Interviewer: The target is a response regulator transcription factor from Salinibacterium, possibly just one domain of it: MRLGPTVLLLRRQQDVAADTDALLDAGLTRRQADVLIALARTGGSNNELARELGMSESTVKKHLEGVFRVLQVTSRAAAVLQLRELTG

The starting binder is a nanobody, numbered sequentially along its chain: QVQLVETGGGLVQAGGSLRLSCAASGNIFSIHAMGWYRQAPGKQRELVAAILDDGNTRYADSVQGRFTISRDNAKNAVYLQMNSLTPEDTAVYFCNALAFTKENPGLLRKYWGQGTQVTVSS

The two are predicted to dock like this:
């Protein structure tokens, strides 16, 4: 059974807010949290994340570098795993 | 693993103060953050205050200016000074730590204390 679009949108908004709070509590900036959450949801390239988030590709790279530093990880996959640990 | 032990809860009249303490022990590589969350009956657990290993703090809007979080890194301890308490502050308060353990120093994990009851009477 598939959920309707409205129910999915409401759950997605609540999930994003809770994920953001957990990442802020871990020391990420809001922009860094936005980038990591989008990466976890889409698996997108820096270019694709840039388009989704309304940032330049270089700004996405900068935020991801900050995410890696704060969470002490060295890859996109490790950062996504770290998001799952902090929000689960 | 990592154990968190909380002390300092209790019953206090409105306008009063309490100080919560929490110490972390176990197979700790490093503690990235410590903090306090609270849960009132029928409500979701919410952040009260957090303090990072670099000293940066974050507070819930409802407690800003009344509560102060501090940390003693040598003891792996965190403290919450709660002033000007109101009945709306009544909740179970949970200590929280984000830590790397020696068994898995590449993965930051969340640890919780058992909770301590704070009751503010009018």
């Amino acid at each position: 059974m598939r959920l309707g679009p409205t129910v999915l949108l409401l759950r997605r908004q609540q999930d994003v807010a809770a994920d953001t709070d957990a990442l802020l509590d871990a020391g990420l900036t809001r922009r860094q949290a936005d980038v990591l959450i989008a990466l976890a949801r889409t698996g997108g390239s820096n270019n694709e994340l840039a388009r989704e988030l309304g940032m330049s590709e270089s700004t996405v790279k900068k935020h991801l570098e900050g995410v890696f530093r704060v969470l002490q990880v060295t890859s996109r996959a490790a950062a996504v795993l770290q998001l799952r640990e902090l929000t689960g | 693993q990592v154990q968190l032990v909380e002390t300092g809860g209790g019953l206090v009249q409105a306008g009063g103060s309490l100080r919560l303490s929490c110490a972390a022990s176990g197979n700790i590589f490093s503690i990235h953050a410590m903090g306090w969350y609270r849960q009132a009956p029928g409500k979701q657990r919410e952040l009260v205050a957090a303090i990072l290993d670099d000293g940066n703090t974050r507070y819930a809007d409802s407690v800003q200016g009344r509560f102060t979080i501090s940390r003693d890194n040598a003891k792996n301890a965190v403290y919450l000074q709660m002033n000007s308490l109101t009945p709306e502050d009544t909740a179970v308060y949970f200590c929280n730590a984000l830590a790397f353990t020696k068994e898995n120093p590449g993965l930051l994990r969340k640890y919780w204390g058992q909770g301590t009851q704070v009751t503010v009477s009018s």

Designer: Every structure and effect here comes from a computed prediction of the interface, not from measurement.

Interviewer: What does R109Q do in the binder's CDR3?

Designer: R109 forms a salt bridge with target E85. With glutamine there, predicted binding is about the same, so the starting design remains the baseline. Q109 hardly reaches E85, and binder H32 stops packing against target A26. The salt bridge seems to contribute little.

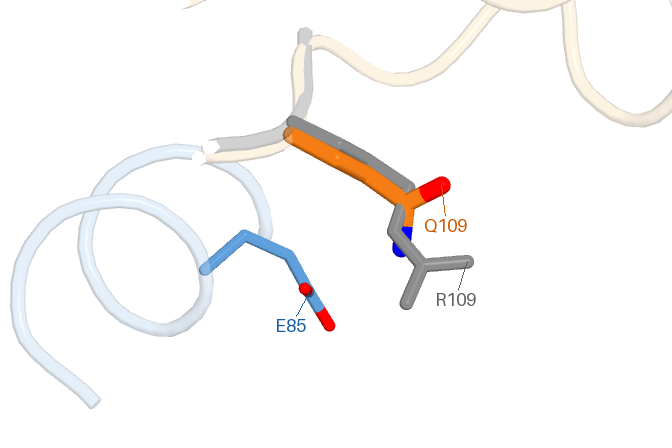
R109Q beside target E85, with the old side chain in gray, the new one in orange and the target in blue. Dashes in these pictures mark polar contacts in a single prediction; only those that persist from model to model count as bonds in the text.

Interviewer: And F100R, in the same loop?

Designer: F100 rests against target Q72. The substitution is predicted to improve binding and enters the baseline. R100 hydrogen-bonds to the backbone of target L71. Carbonyls are often exposed where a helix gives way to a loop, which may explain why a long hydrogen-bond donor suits this spot.

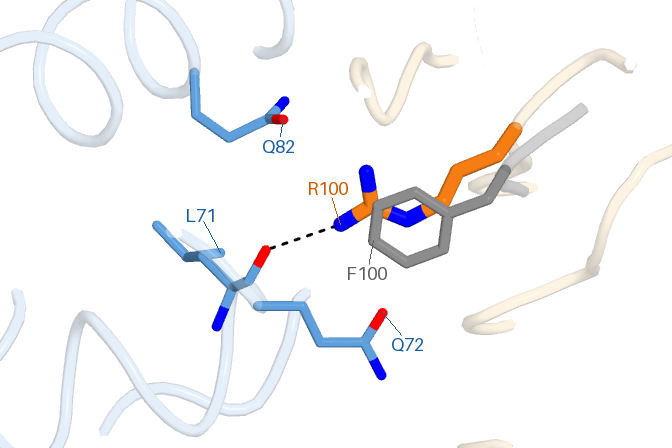
F100R with target L71, Q72 and Q82.

Interviewer: What happens with R100A?

Designer: This removes the arginine that bonds to target L71, and the design is a poorer predicted binder. Alanine makes no lasting contact, probably because it is short and has no side-chain donor. Binder L108 also shifts its packing from target L86 to Q82. R100 stays.

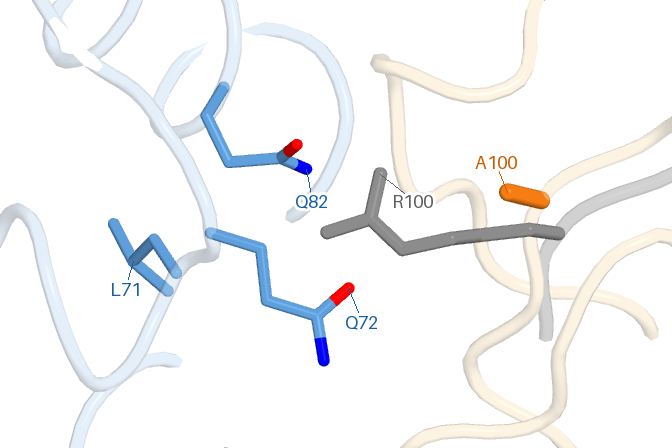
R100A with target L71, Q72 and Q82.

Interviewer: How about L108M, further along CDR3?

Designer: L108 lies against target L86, while its backbone hydrogen-bonds to target Q82. Methionine gives a better predicted binder, which becomes the baseline. M108 keeps both contacts and adds packing against Q82, and binder K110 gains packing against L86. The flexible, unbranched chain probably fits more closely along this helix.

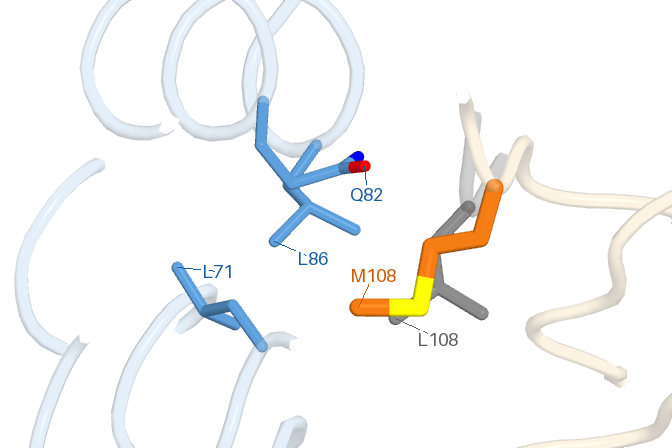
L108M among target L71, Q82 and L86.

Interviewer: What about L107Y next door?

Designer: Binder L107 spans target L81, Q82 and E85. Tyrosine is predicted to impair binding, so leucine stays. Y107 retains only E85, although binder R100 gains a bond to the backbone of target Q72. The polar hydroxyl may sit badly near the nonpolar L81.

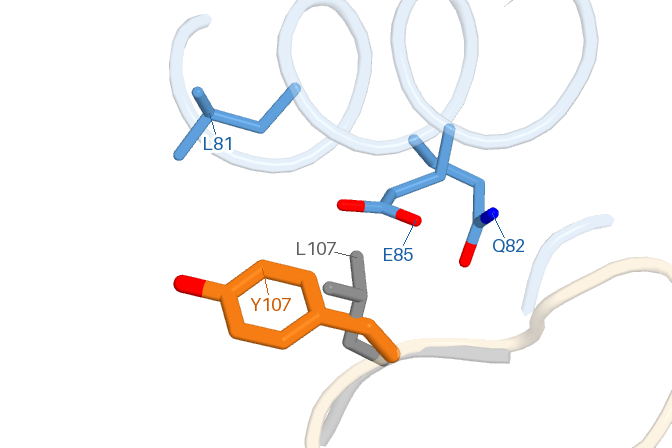
L107Y against target L81, Q82 and E85.

Interviewer: What does K110A do?

Designer: K110, in CDR3, packs against target L86 and hydrogen-bonds to its backbone. The design is a far poorer predicted binder and is dropped. A110 has no stable contact, binder H32 loses target V70, and binder R100 loses a hydrogen bond to target Q72. The lysine may help seat the wider interface.

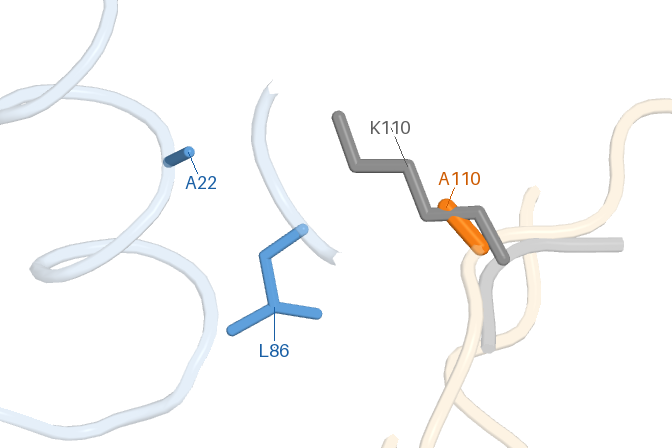
K110A with target A22 and L86.

Interviewer: And A33R+L107K together?

Designer: A33, in CDR1, only grazes target D25, while L107 covers target L81, Q82 and E85. The pair is predicted to impair binding greatly, and neither is kept. R33 packs against D25 and bonds to its backbone, while K107 forms a salt bridge with E85 but leaves L81 and Q82. Binder H32 and L52 also lose packing against target A26 and G27, respectively. Lost packing may outweigh the new polar contacts, but neither substitution can be blamed alone.

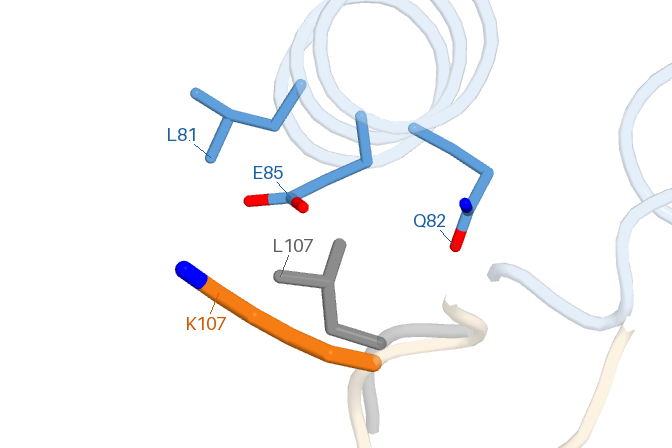
L107K against target L81, Q82 and E85.

Interviewer: What comes of L52F+G106Y?

Designer: L52, in CDR2, touches target G27, and G106, in CDR3, just brushes target Q82. Together the substitutions are predicted to improve binding, and both join the baseline. F52 spreads over target D25, A26 and G27, whereas Y106 still scarcely meets Q82. Binder R58 gains a bond to the backbone of target L24, and binder R109 packs against target E85. The ring's broader coverage is a plausible cause, though its effect is not isolated.

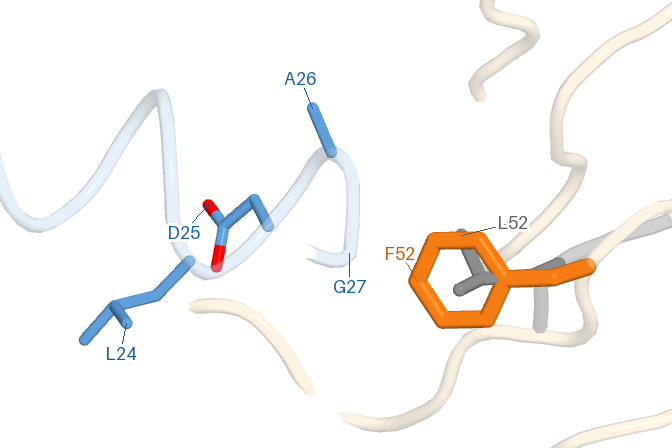
L52F beside target L24, D25, A26 and G27.

Interviewer: How does F52L+R100H fare?

Designer: F52 covers target D25 through G27, and R100 hydrogen-bonds to target L71 and Q72. This is a poorer predicted binder, so the baseline holds. L52 reaches only G27, H100 makes marginal contact with Q72, and binder R58 loses its bond to target L24. Shorter reach at either position could be responsible.

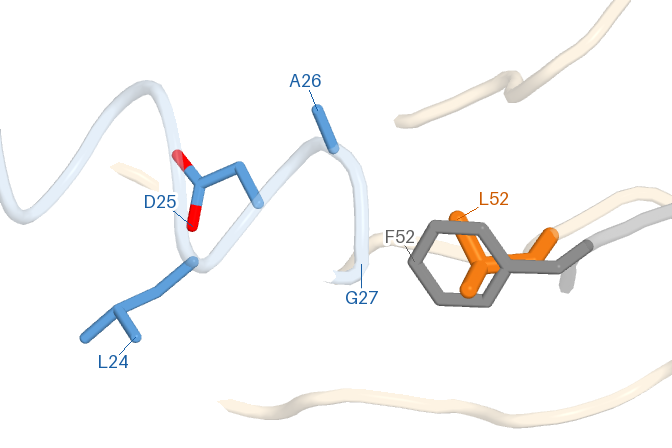
F52L beside target L24, D25, A26 and G27.

Interviewer: What about L107F?

Designer: L107 sits on target L81, Q82 and E85. Phenylalanine leaves predicted binding essentially unchanged and is not adopted. It keeps all three contacts and adds target A78, so a ring can apparently fit. Binder Y37 gains packing against target D25, but binder R109 loses packing against E85, and binder K110 lets go of target L86. Gains and losses may cancel, and the L86 contacts alone may not explain the cost of K110A.

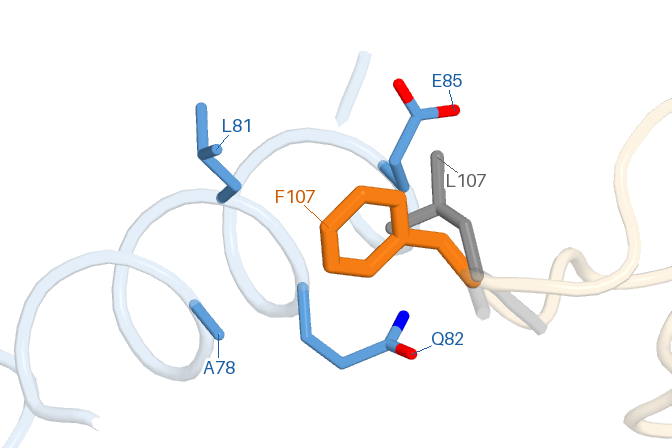
L107F against target A78, L81, Q82 and E85.

Interviewer: And L98V, early in CDR3?

Designer: L98 rests on target A26. Valine is predicted to impair binding severely, so leucine remains. V98 loses A26 and only skims target L86, though binder Y37 gains packing against target D25. Valine is one carbon shorter and branches nearer the backbone, so it probably cannot fill the same space.

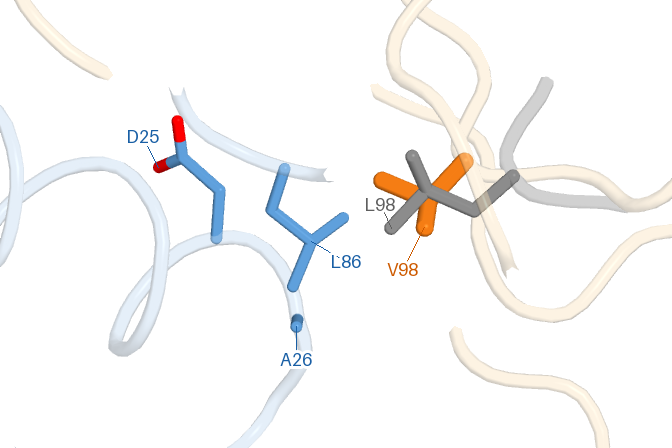
L98V with target D25, A26 and L86.

Interviewer: What happens with F52L+R58G, both in CDR2?

Designer: F52 lies across target D25 through G27. R58 forms a salt bridge with D25, packs against target L24 and bonds to its backbone. The design is a much poorer predicted binder and is set aside. It has no reliable modelled placement, so its contacts cannot be read. Losing the arginine's anchoring is a plausible cause, but F52 changes too.

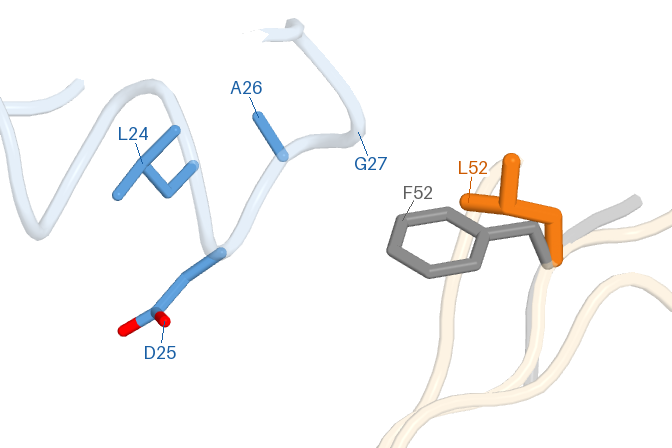
F52L near target L24, D25, A26 and G27, with the variant laid onto the earlier design's pose.

Interviewer: How does L107I compare?

Designer: L107 contacts target L81, Q82 and E85. Predicted binding is about level with the baseline, which keeps leucine. I107 touches the same residues, suggesting that a similar nonpolar chain serves equally well despite different branching.

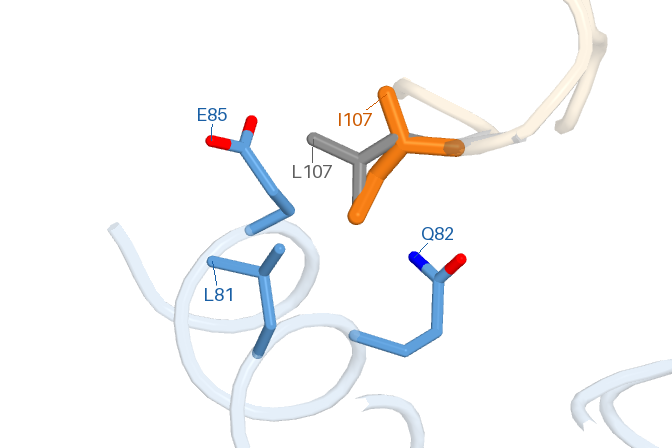
L107I against target L81, Q82 and E85.

Interviewer: What does M108A do?

Designer: M108 nestles among target L71, Q82 and L86, with its backbone bonded to Q82. Alanine is predicted to impair binding, so methionine stays. The backbone bond survives, and binder R100 gains one to the backbone of target Q72, but the packing at 108 disappears. That suggests the side chain's bulk matters.

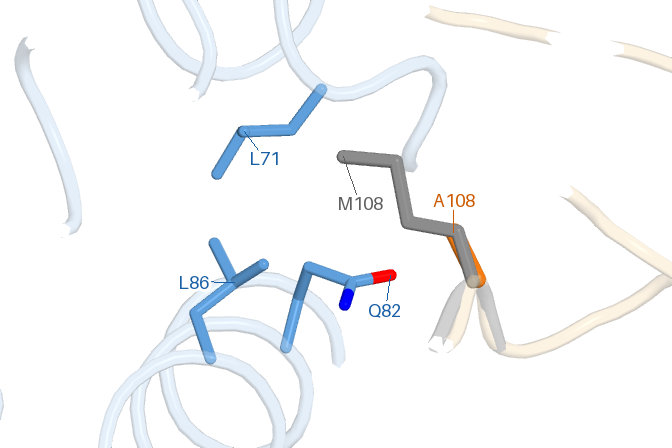
M108A among target L71, Q82 and L86.

Interviewer: And R109K?

Designer: R109 both packs against target E85 and forms a salt bridge with it. Lysine makes no appreciable difference to predicted binding, and the baseline stands. K109 keeps the packing without the bridge. As with glutamine, the charge pair looks dispensable, perhaps because water competes for it.

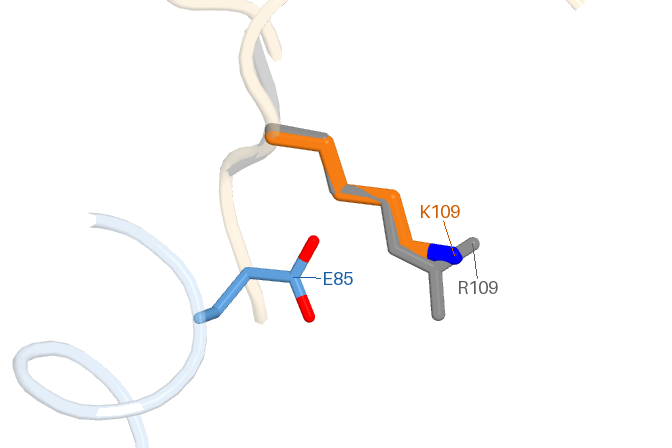
R109K beside target E85.

Interviewer: What about L98Y+L107A?

Designer: L98 touches target A26, and L107 touches target L81, Q82 and E85. The combination is a poorer predicted binder and is not carried forward. Y98 reaches target D25, A26 and L86, while A107 retains only E85. Binder F52 loses D25, and binder R58 loses its D25 salt bridge and its packing against target L24. Tyrosine may crowd its neighbours, alanine may be too small, or both.

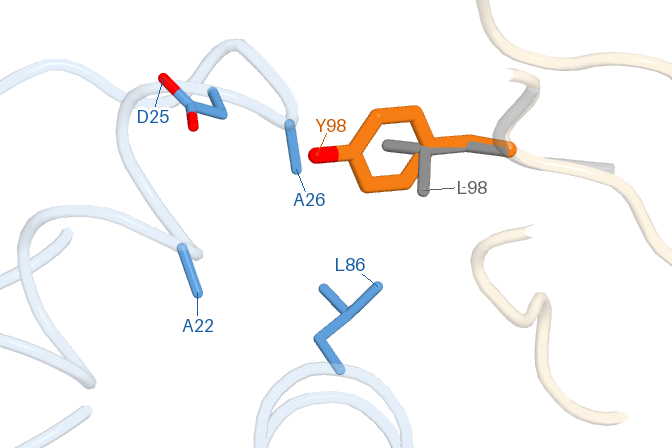
L98Y with target A22, D25, A26 and L86.

Interviewer: How does L107R fare?

Designer: It replaces the leucine lying across target L81, Q82 and E85, and is predicted to impair binding. Leucine stays. R107 packs against E85 and forms a salt bridge with it, but gives up L81 and Q82, while binder M108 loses target L71. Pairing with E85 apparently cannot make up for that packing.

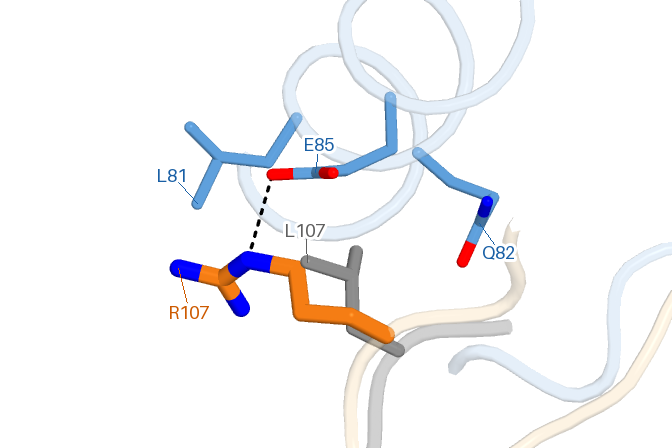
L107R against target L81, Q82 and E85.

Interviewer: Which design is best overall?

Designer: The one carrying L52F+F100R+G106Y+L108M. It is a far better predicted binder than the start, with moderate confidence in its modelled interface. Its sequence is: QVQLVETGGGLVQAGGSLRLSCAASGNIFSIHAMGWYRQAPGKQRELVAAIFDDGNTRYADSVQGRFTISRDNAKNAVYLQMNSLTPEDTAVYFCNALARTKENPYLMRKYWGQGTQVTVSS

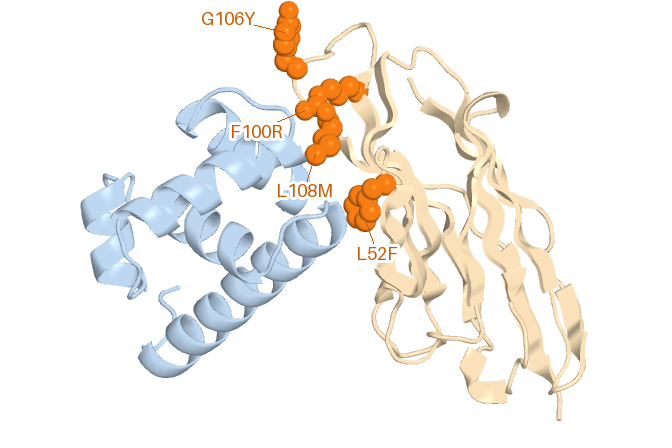
The whole final complex, with the target pale blue, the binder pale orange and side chains that differ from the start as orange spheres.

Interviewer: What does this target want from a binder?

Designer: The predictions favor close packing and hydrogen bonds to the target's backbone. Around target L24 to G27, they favor leucine at binder position 98, along with phenylalanine at 52 and arginine at 58, though the evidence for those two comes from paired substitutions. Binder H32, Y37 and L47 also contact this patch but are never varied.

Near target L71 and Q72, they favor a long donor, arginine, at binder position 100. Along the target helix from L81 to L86, they favor methionine at 108, lysine at 110, and nonpolar leucine, isoleucine or phenylalanine at 107. Position 109 tolerates glutamine or lysine, and the contribution of binder Y106 is unresolved.

They argue against shortening the side chains at 98, 100, 108 or 110, and against tyrosine or a positive charge at 107, even when that charge offers a salt bridge to target E85.